Designing a minibinder against a bacterial HhH-GPD protein

The surface covered by this binder combined a helix bearing exposed leucine and alanine side chains with a neighboring loop that carried a tyrosine and several arginines. Acidic and polar residues lay around the edges. The target was a bacterial HhH-GPD domain-containing protein, possibly just one domain of it, and the binder was a helical minibinder of 68 residues. All structures and binding outcomes described here were computed, and none was measured.

Target sequence: MKNRKNSTQIRKIENKRELHEEDLNFDYNRDLTNELDIIEEDFDENIINKIALWKLNRYPRLTDELIRRLNRIRNDEEHKEEHKKILIDLLGCSGVQLPMASTFLRFRNPRLFQIIDQHVYRLLTGYELSLPLSNSQRNKDKICEIYFRYLEDMKRKCKELEIPFEKADRILYKADKRINKDVKLKNY

Starting binder: MTLKQLYDLMIQFFSKIRRNELSPEEVKKEAKEIEKKQKEYPTPDDEDVEWYEDNFPNFVKSALEQLQ

The predicted pose of the binder on its target:
């Protein structure tokens, strides 16, 4: 079925020889990216709005308490249960789906979290990113499982590709746009 | 207008929405003003144009839905 629909199949990245030098040069929203990349302080409303502008999609309404919880994980060195709870609560916010939630996590602690979107996911796995539509707790738990499995898969892939985990989502985003340029994304 | 000035307008717009300072009609009006300014300011490449055209309407729709 998928083969007939697209005429081409999603290509999964297998080895470092498939990476090109241009994939290492992330140029999306360069000035805003550079500004956000150097933020070490607590996120406030203004910084949250800059991240929402950087990943412009839906309007994300985060509570002040959730922002404070996000700030407390800035220096964490390993995944823990609170990170899953934060993700689940982010997914409960108006205007926040997994790609936006992962964006807040990534900018807060890029050593532990990387952005997930349709581009990066399909290049990493060979499959389309398919998420449940309803906002039930069961679906949020499934999305959380998908995301943390994605992070583990990303760690393994970074070792194979010899790229830093902290830049992996950006490198694979660029590579996917080149490698899978003829495979269209789903519109929503 | 510079790209930085456009982004500052958008950040102010987001802040007003968060603070509930805009009616639905005011959100629509300010969104149209931002879209007009974006078209007057040339973007650096085709990906930025597609990004705005695809995403800013969704952002406005999302904000309006939250004001109901």
């Amino acid at each position: 079925m998928k083969n007939r629909k697209n005429s081409t199949q999603i290509r999964k990245i297998e080895n470092k020889r498939e990476l090109h030098e241009e994939d290492l040069n992330f140029d999306y929203n360069r000035d805003l990216t550079n500004e956000l990349d150097i933020i070490e302080e607590d996120f406030d409303e203004n910084i949250i709005n800059k991240i929402a502008l950087w990943k412009l999609n839906r309007y994300p309404r985060l509570t002040d308490e959730l922002i404070r919880r996000l700030n407390r994980i800035r220096n964490d060195e390993e995944h823990k249960e609170e990170h899953k709870k934060i993700l689940i609560d982010l997914l409960g916010c108006s205007g926040v789906q997994l790609p936006m939630a992962s964006t807040f996590l990534r900018f807060r602690n890029p050593r532990l979290f990387q952005i997930i979107d349709q581009h990066v996911y399909r290049l990493l796995t060979g499959y389309e990113l398919s998420l449940p539509l309803s906002n039930s707790q069961r679906n949020k738990d499934k999305i959380c499982e998908i995301y943390f499995r994605y992070l583990e898969d990303m760690k393994r892939k970074c070792k194979e590709l010899e790229i830093p985990f902290e830049k992996a989502d950006r490198i694979l985003y660029k590579a996917d746009k080149r490698i899978n340029k003829d495979v269209k994304l789903k519109n929503y | 207008m510079t790209l930085k000035q456009l982004y500052d307008l958008m950040i102010q717009f987001f802040s007003k929405i968060r603070r509930n300072e805009l009616s639905p009609e005011e959100v629509k009006k300010e969104a149209k003003e931002i879209e007009k300014k974006q078209k007057e300011y040339p973007t650096p490449d085709d990906e930025d144009v597609e990004w705005y055209e695809d995403n800013f309407p969704n952002f406005v729709k999302s904000a309006l839905e939250q004001l109901q």

The binder's first helix lay against the target's N49, A52 and L53 and reached its acidic E45 and D64. The binder's third helix followed the target loop from L56 to R61. Each trial mutated the best design so far, called the template. Mutations always refer to the binder, which matters especially at position 59, where the binder's F59 faced the target's Y59.

In trial 1, under the paired mutations F14I and F59T, interaction with the target was predicted to be strongly disfavored. The binder's F14 had rested against the target's N49, A52 and L53, while F59 had covered the target's L56, R58 and Y59 and made a backbone hydrogen bond with N57. Without these rings, the binder could not be placed reliably. Lost hydrophobic coverage was a plausible cause, but neither mutation could be singled out.

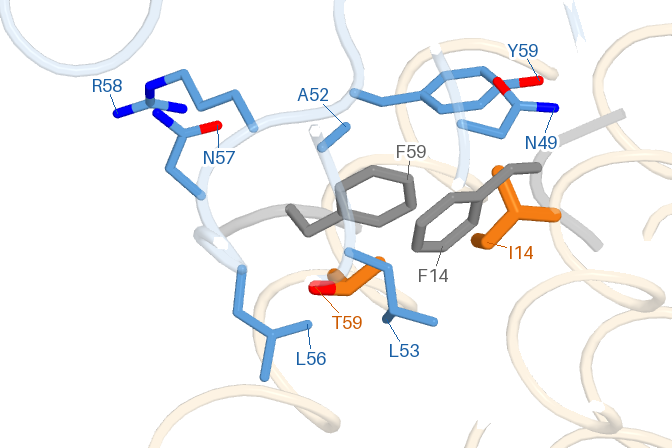
F14I and F59T near the target's A52, L53, L56 and Y59, with old side chains in gray, new ones in orange and target residues in blue. These views use one predicted model apiece and draw its polar contacts as dashes; the text counts only contacts that most of the models share.

Trial 2 combined F14L with F59V and gave a far worse predicted binder than the template. L14 touched the target's N49 and Y59, with a backbone hydrogen bond to the latter, but no longer reached A52 or L53. V59 stayed against the target loop without the backbone bond to N57. The binder's N55 and F56 also lost interactions with the target's L56, and I11 left N49. Keeping both positions hydrophobic was apparently not enough.

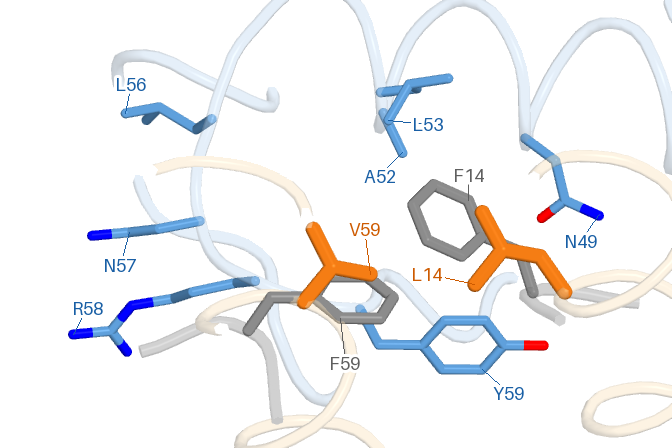
F14L and F59V beside the target's N49, A52, L53 and L56 to Y59.

Trial 3 tested F59T alone, and the calculations indicated that it strongly disfavored complex formation. The phenylalanine's contacts along the target's L56 to Y59 gave way to a complex with no dependable arrangement. In the starting design, then, this mutation was damaging by itself, so the first trial said little about F14I.

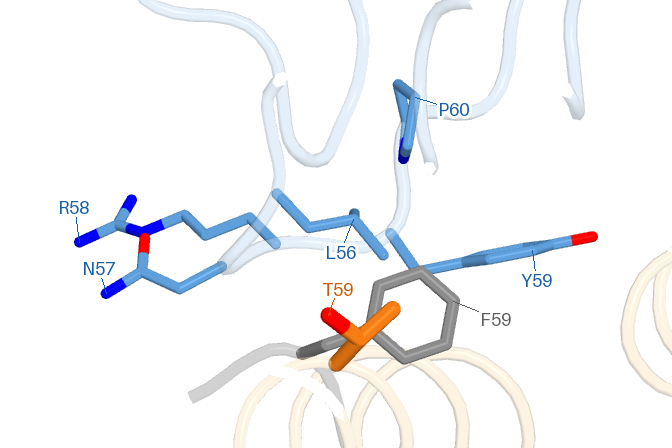
F59T next to the target loop from L56 to P60.

In trial 4, Y7Q, I17V and F59T were made together, and the predicted affinity came out ahead of the template's. The binder's Y7 had touched the target's N29, L32 and L53 and hydrogen bonded to N29, whereas Q7 touched only L53. V17 kept the isoleucine's contact with the target's Y59 and its backbone bond to R61. T59 lay against the target's L56, R58 and Y59 and hydrogen bonded to the backbone of N57.

Elsewhere, the binder's F14 gained the target's Y59 and its Y52 bonded to N29, while the same interactions of I11, N55 and F56 were lost as in trial 2. Since F59T alone had fared so poorly, its effect evidently depended on one or both companions, perhaps because smaller side chains on the first helix let the binder settle differently. All three mutations entered the template.

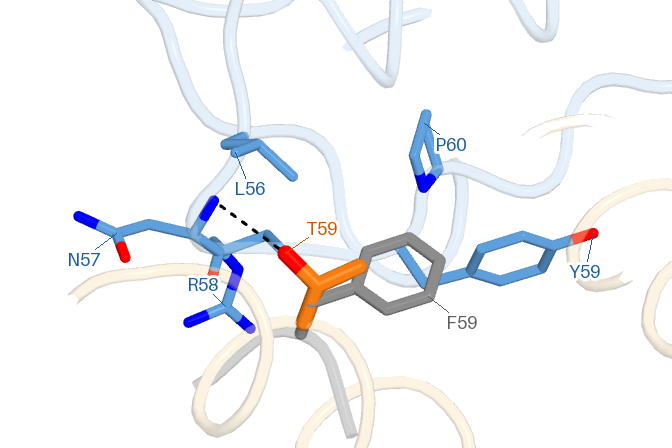
F59T, one of this trial's mutations, beside the target's L56, N57, R58 and Y59.

With A63I in trial 5, interaction with the target was predicted to be favored. Both alanine and isoleucine touched the target's Y59, but the larger, branched side chain probably covered the ring more fully. The binder's I11 regained the target's N49, while R18 lost a backbone bond to Y59 and S62 stopped resting against it. A63I was carried forward.

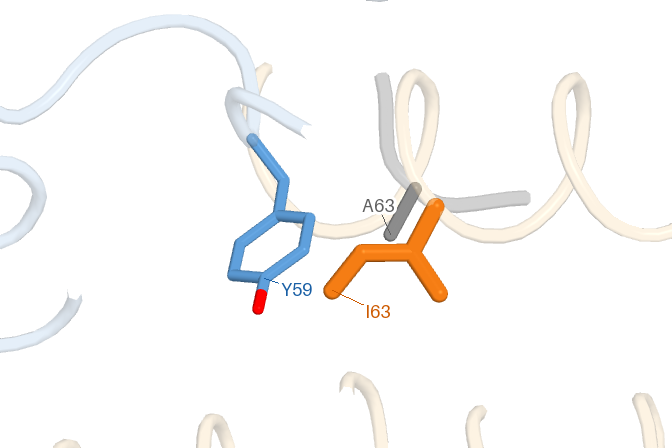
A63I beside the target's Y59.

Trial 6 paired Y52I with D54E, producing a better predicted binder than the template. The binder's Y52 had hydrogen bonded to the target's N29 and touched L53 and L56, while I52 retained only L56. Position 54 made no persistent contact with either side chain. The binder's W51 lost its hydrogen bond to the target's Y28 but gained contact with K55, and Q66 settled against R61. A compact side chain may have suited position 52, and glutamate generally favors helices more than aspartate does, but the effects were not separated. Both mutations joined the template.

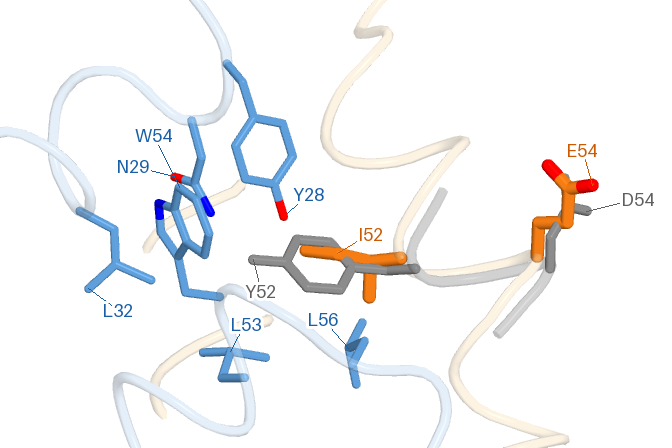
Y52I and D54E with the target's Y28, N29, L53 and L56.

For K37L in trial 7, the calculations indicated a roughly neutral effect on complex formation. This position sat on the binder's second helix, and neither lysine nor leucine had a lasting contact with the target. The template stayed as it was.

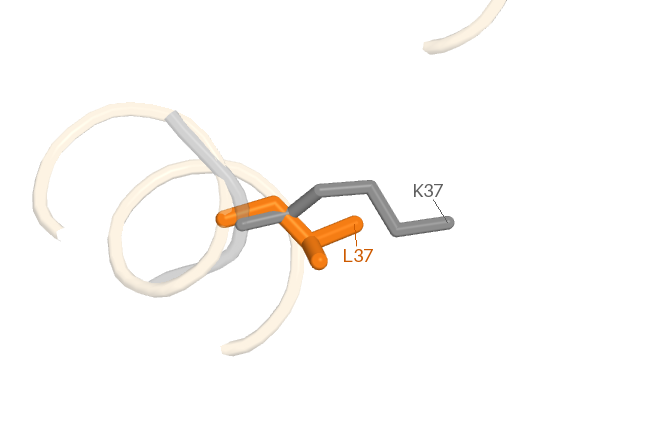
K37L, with no target residue close enough to be drawn.

In trial 8, the predicted affinity of the I63L and Q66E variant came out behind the template's. L63 still touched the target's Y59. The binder's Q66 had hydrogen bonded to the target's R61 and to the backbone of Y59, whereas E66 formed a salt bridge with R61 and a hydrogen bond to S94. The binder's S62 also lost its bond to the Y59 backbone, although R18 and T59 gained interactions with the loop. Glutamate lacks glutamine's hydrogen-donating amide, which may have mattered, but the leucine could also have been responsible. Neither was kept.

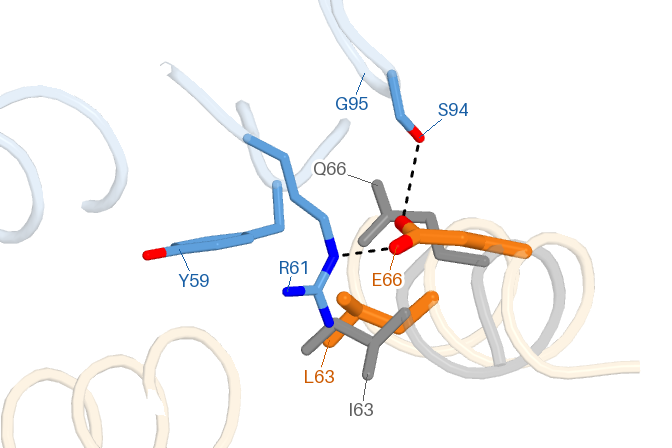
I63L and Q66E near the target's Y59, R61 and S94.

Under F14Q in trial 9, interaction with the target was predicted to be heavily disfavored. In the template, F14 spanned the target's N49, A52, L53 and Y59, linking its helix and its loop. With glutamine there, no trustworthy complex emerged. A flexible polar side chain was probably a poor substitute for a broad ring on this largely hydrophobic patch, and the phenylalanine stayed.

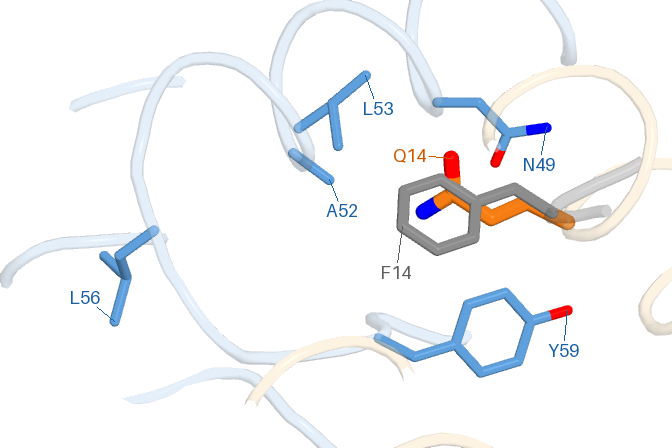
F14Q among the target's N49, A52, L53, L56 and Y59.

The L9T variant of trial 10 was predicted to be about as good a binder as the template. Although position 9 belonged to the binder's first helix, neither side chain consistently touched the target, which fitted the lack of an effect. The mutation was not adopted.

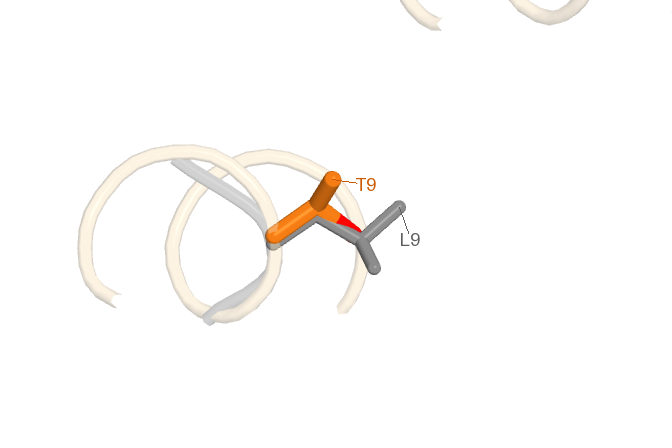
L9T, with no target residue near enough to appear.

Trial 11 introduced N55R, which the calculations found about neutral toward complex formation. The binder's N55 touched the target's L56, and the longer arginine reached N57 as well. It formed no salt bridge, and the extra reach brought no clear benefit, so the template kept asparagine.

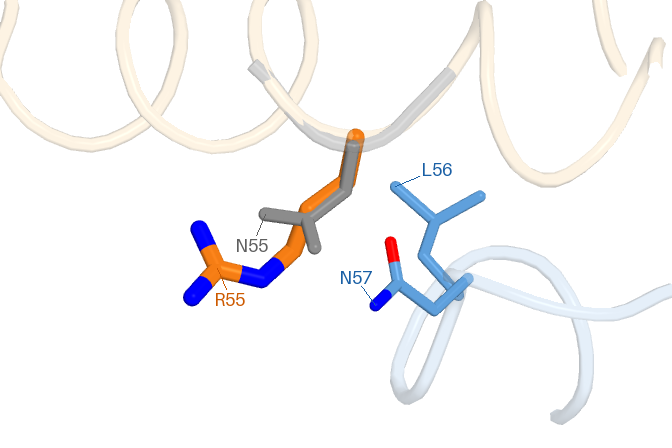
N55R beside the target's L56 and N57.

With R18E in trial 12, predicted affinity fell behind that of the template. The binder's R18 had formed salt bridges with the target's E45 and D64 and a hydrogen bond to the backbone of L62. E18 still touched E45 and found a hydrogen bond to the target's Y59, but lost those other interactions. Putting a negative charge beside acidic residues was the likely problem, and arginine was retained.

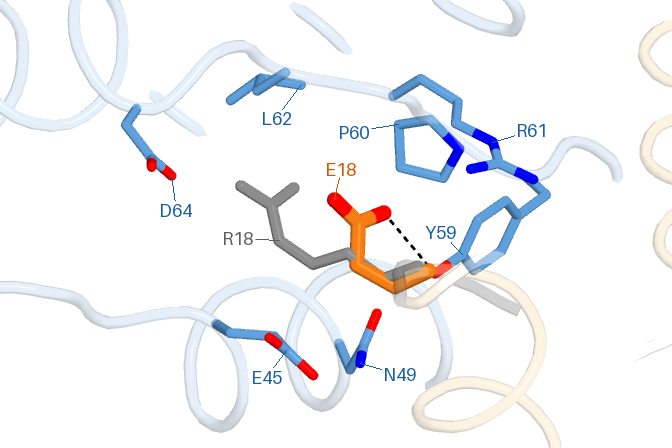
R18E with the target's E45, Y59, L62 and D64.

Under I52L in trial 13, interaction with the target was expected to be essentially unaffected. The binder's I52 touched the target's L56, while L52 touched L53 instead, and the binder's T59 lost contact with R58. Trading one neighboring leucine for another seemed an even exchange. Isoleucine remained in the template.

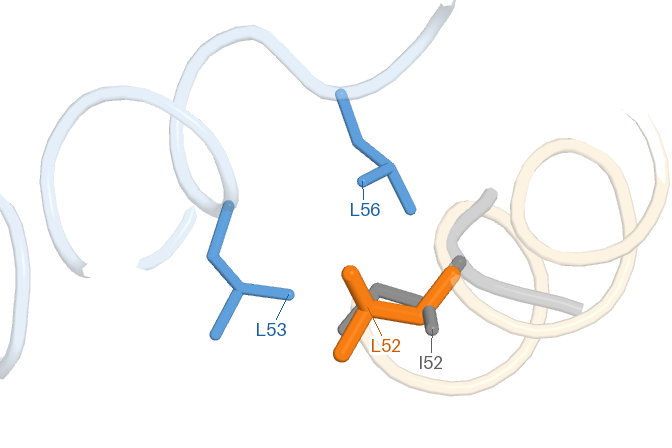
I52L near the target's L53 and L56.

Trial 14 made I63V, and the modelled variant bound about as well as the template. Valine, like isoleucine, lay against the target's Y59. Given the earlier gain over alanine, this suggested that a branched hydrophobic side chain was useful here and that isoleucine's extra carbon was dispensable. The template was unchanged.

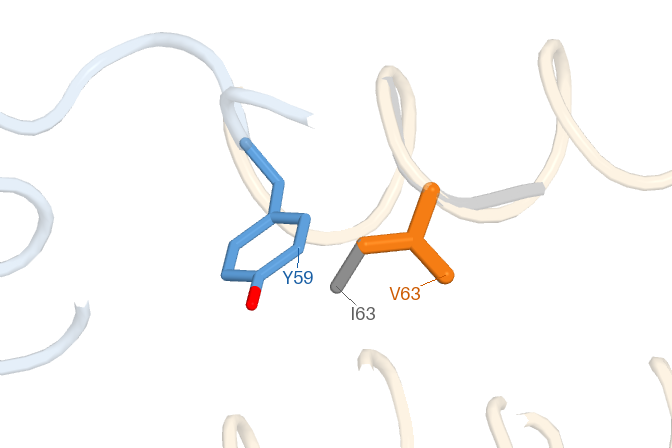
I63V beside the target's Y59.

Trial 15 combined D46E, V49I and I52M, which together were calculated to disfavor complex formation. Binder positions 46 and 49 had no persistent target contacts before or after, and M52 gave up the isoleucine's contact with the target's L56. The binder's D48 lost both its contact with the target's N29 and its hydrogen bond to that backbone, while W51 exchanged K55 for L53. This end of the third helix may have shifted, though no one mutation could be blamed. All were dropped.

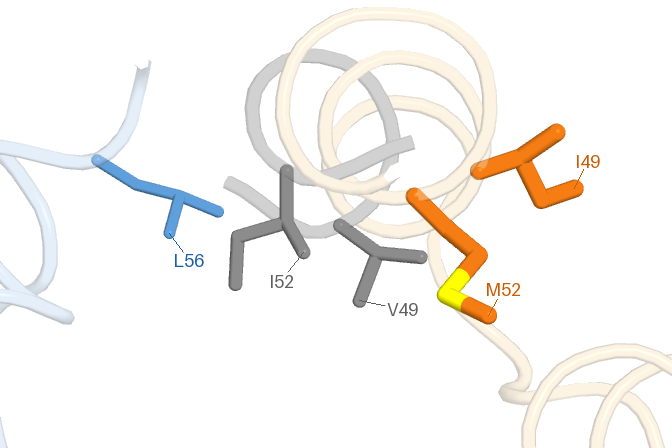
I52M and V49I with the target's L56.

In trial 16, the predicted affinity of T59S came out behind the template's. The binder's T59 had touched the target's L56, R58 and Y59, whereas serine made only a backbone-to-backbone hydrogen bond with N57. The binder's F14 gained the target's L56, but Q66 no longer rested against R61. In this background, threonine's methyl group probably supplied a fit against the loop that serine could not, and threonine stayed.

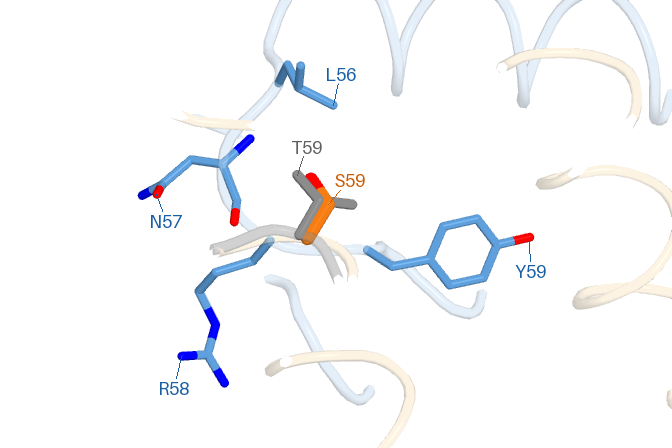
T59S along the target's L56, N57, R58 and Y59.

With Q66Y in trial 17, interaction with the target was predicted to be disfavored. Tyrosine kept the hydrogen bond to the target's R61 and the contacts with R61 and S94, but lost glutamine's bond to the backbone of Y59. The binder's R18 also lost its salt bridge to the target's E45, while F14 gained L56 and T59 gained a backbone bond with N57. As with glutamate, the missing link to the Y59 backbone was a plausible cost. Glutamine was kept.

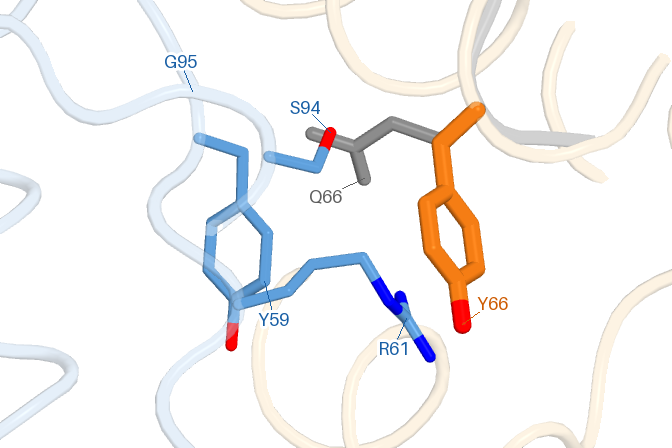
Q66Y near the target's Y59, R61 and S94.

Trial 18 paired Q66K with L67W and yielded a far worse predicted binder than the template. The binder's Q66 had bonded to the target's Y59 backbone and R61, which L67 only grazed. The variant could not be positioned with any certainty. Lysine might have been repelled by R61, or tryptophan might have crowded it, but there was no reliable structure to decide between them. Neither was carried forward.

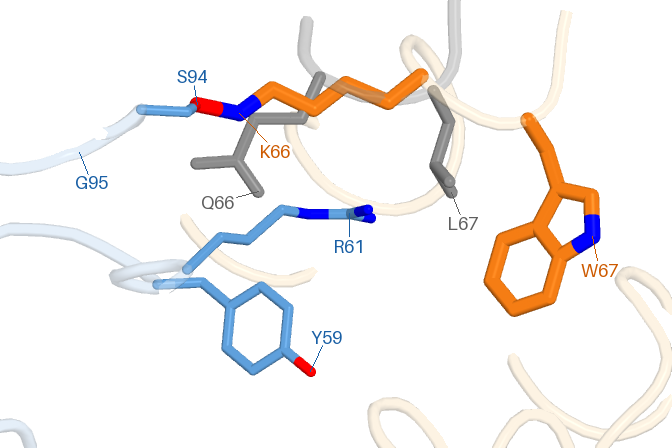
Q66K and L67W with the target's Y59, R61, S94 and G95.

The best design overall was the template established in trial 6, carrying Y7Q, I17V, Y52I, D54E, F59T and A63I. It was predicted to bind far better than the starting design, with a confidently modelled interface.

Final binder: MTLKQLQDLMIQFFSKVRRNELSPEEVKKEAKEIEKKQKEYPTPDDEDVEWIEENFPNTVKSILEQLQ

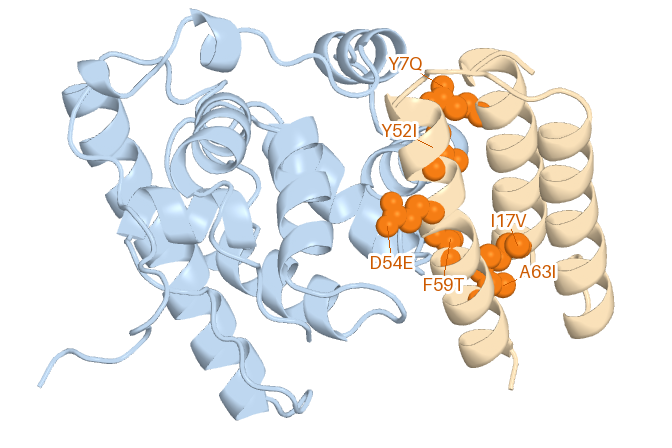
The final complex, with the target in pale blue, the binder in pale orange and side chains that differ from the start as orange spheres.

The predictions favored a binder with a hydrophobic center and well-placed polar groups around it. On the first helix, that meant phenylalanine at 14, spanning the target's A52, L53 and Y59, and arginine at 18, facing its E45 and D64. The binder's M10, I11 and V17 added hydrophobic contacts, R19 paired with the target's E45, and Q7 bonded to its N29 in the final model, though none of these was tested alone.

On the third helix, the predictions favored isoleucine or valine at 63 against the target's Y59, and glutamine at 66 to bond with that residue's backbone and with R61. Isoleucine and leucine served equally at 52, beside the target's exposed leucines. Threonine suited position 59, but only once Y7Q and I17V accompanied it. The changes to avoid were glutamine at 14, a negative charge at 18, serine at 59 and tyrosine at 66, along with the paired changes that put either charge at 66. Mutations at 9, 37 and 55 offered no predicted gain.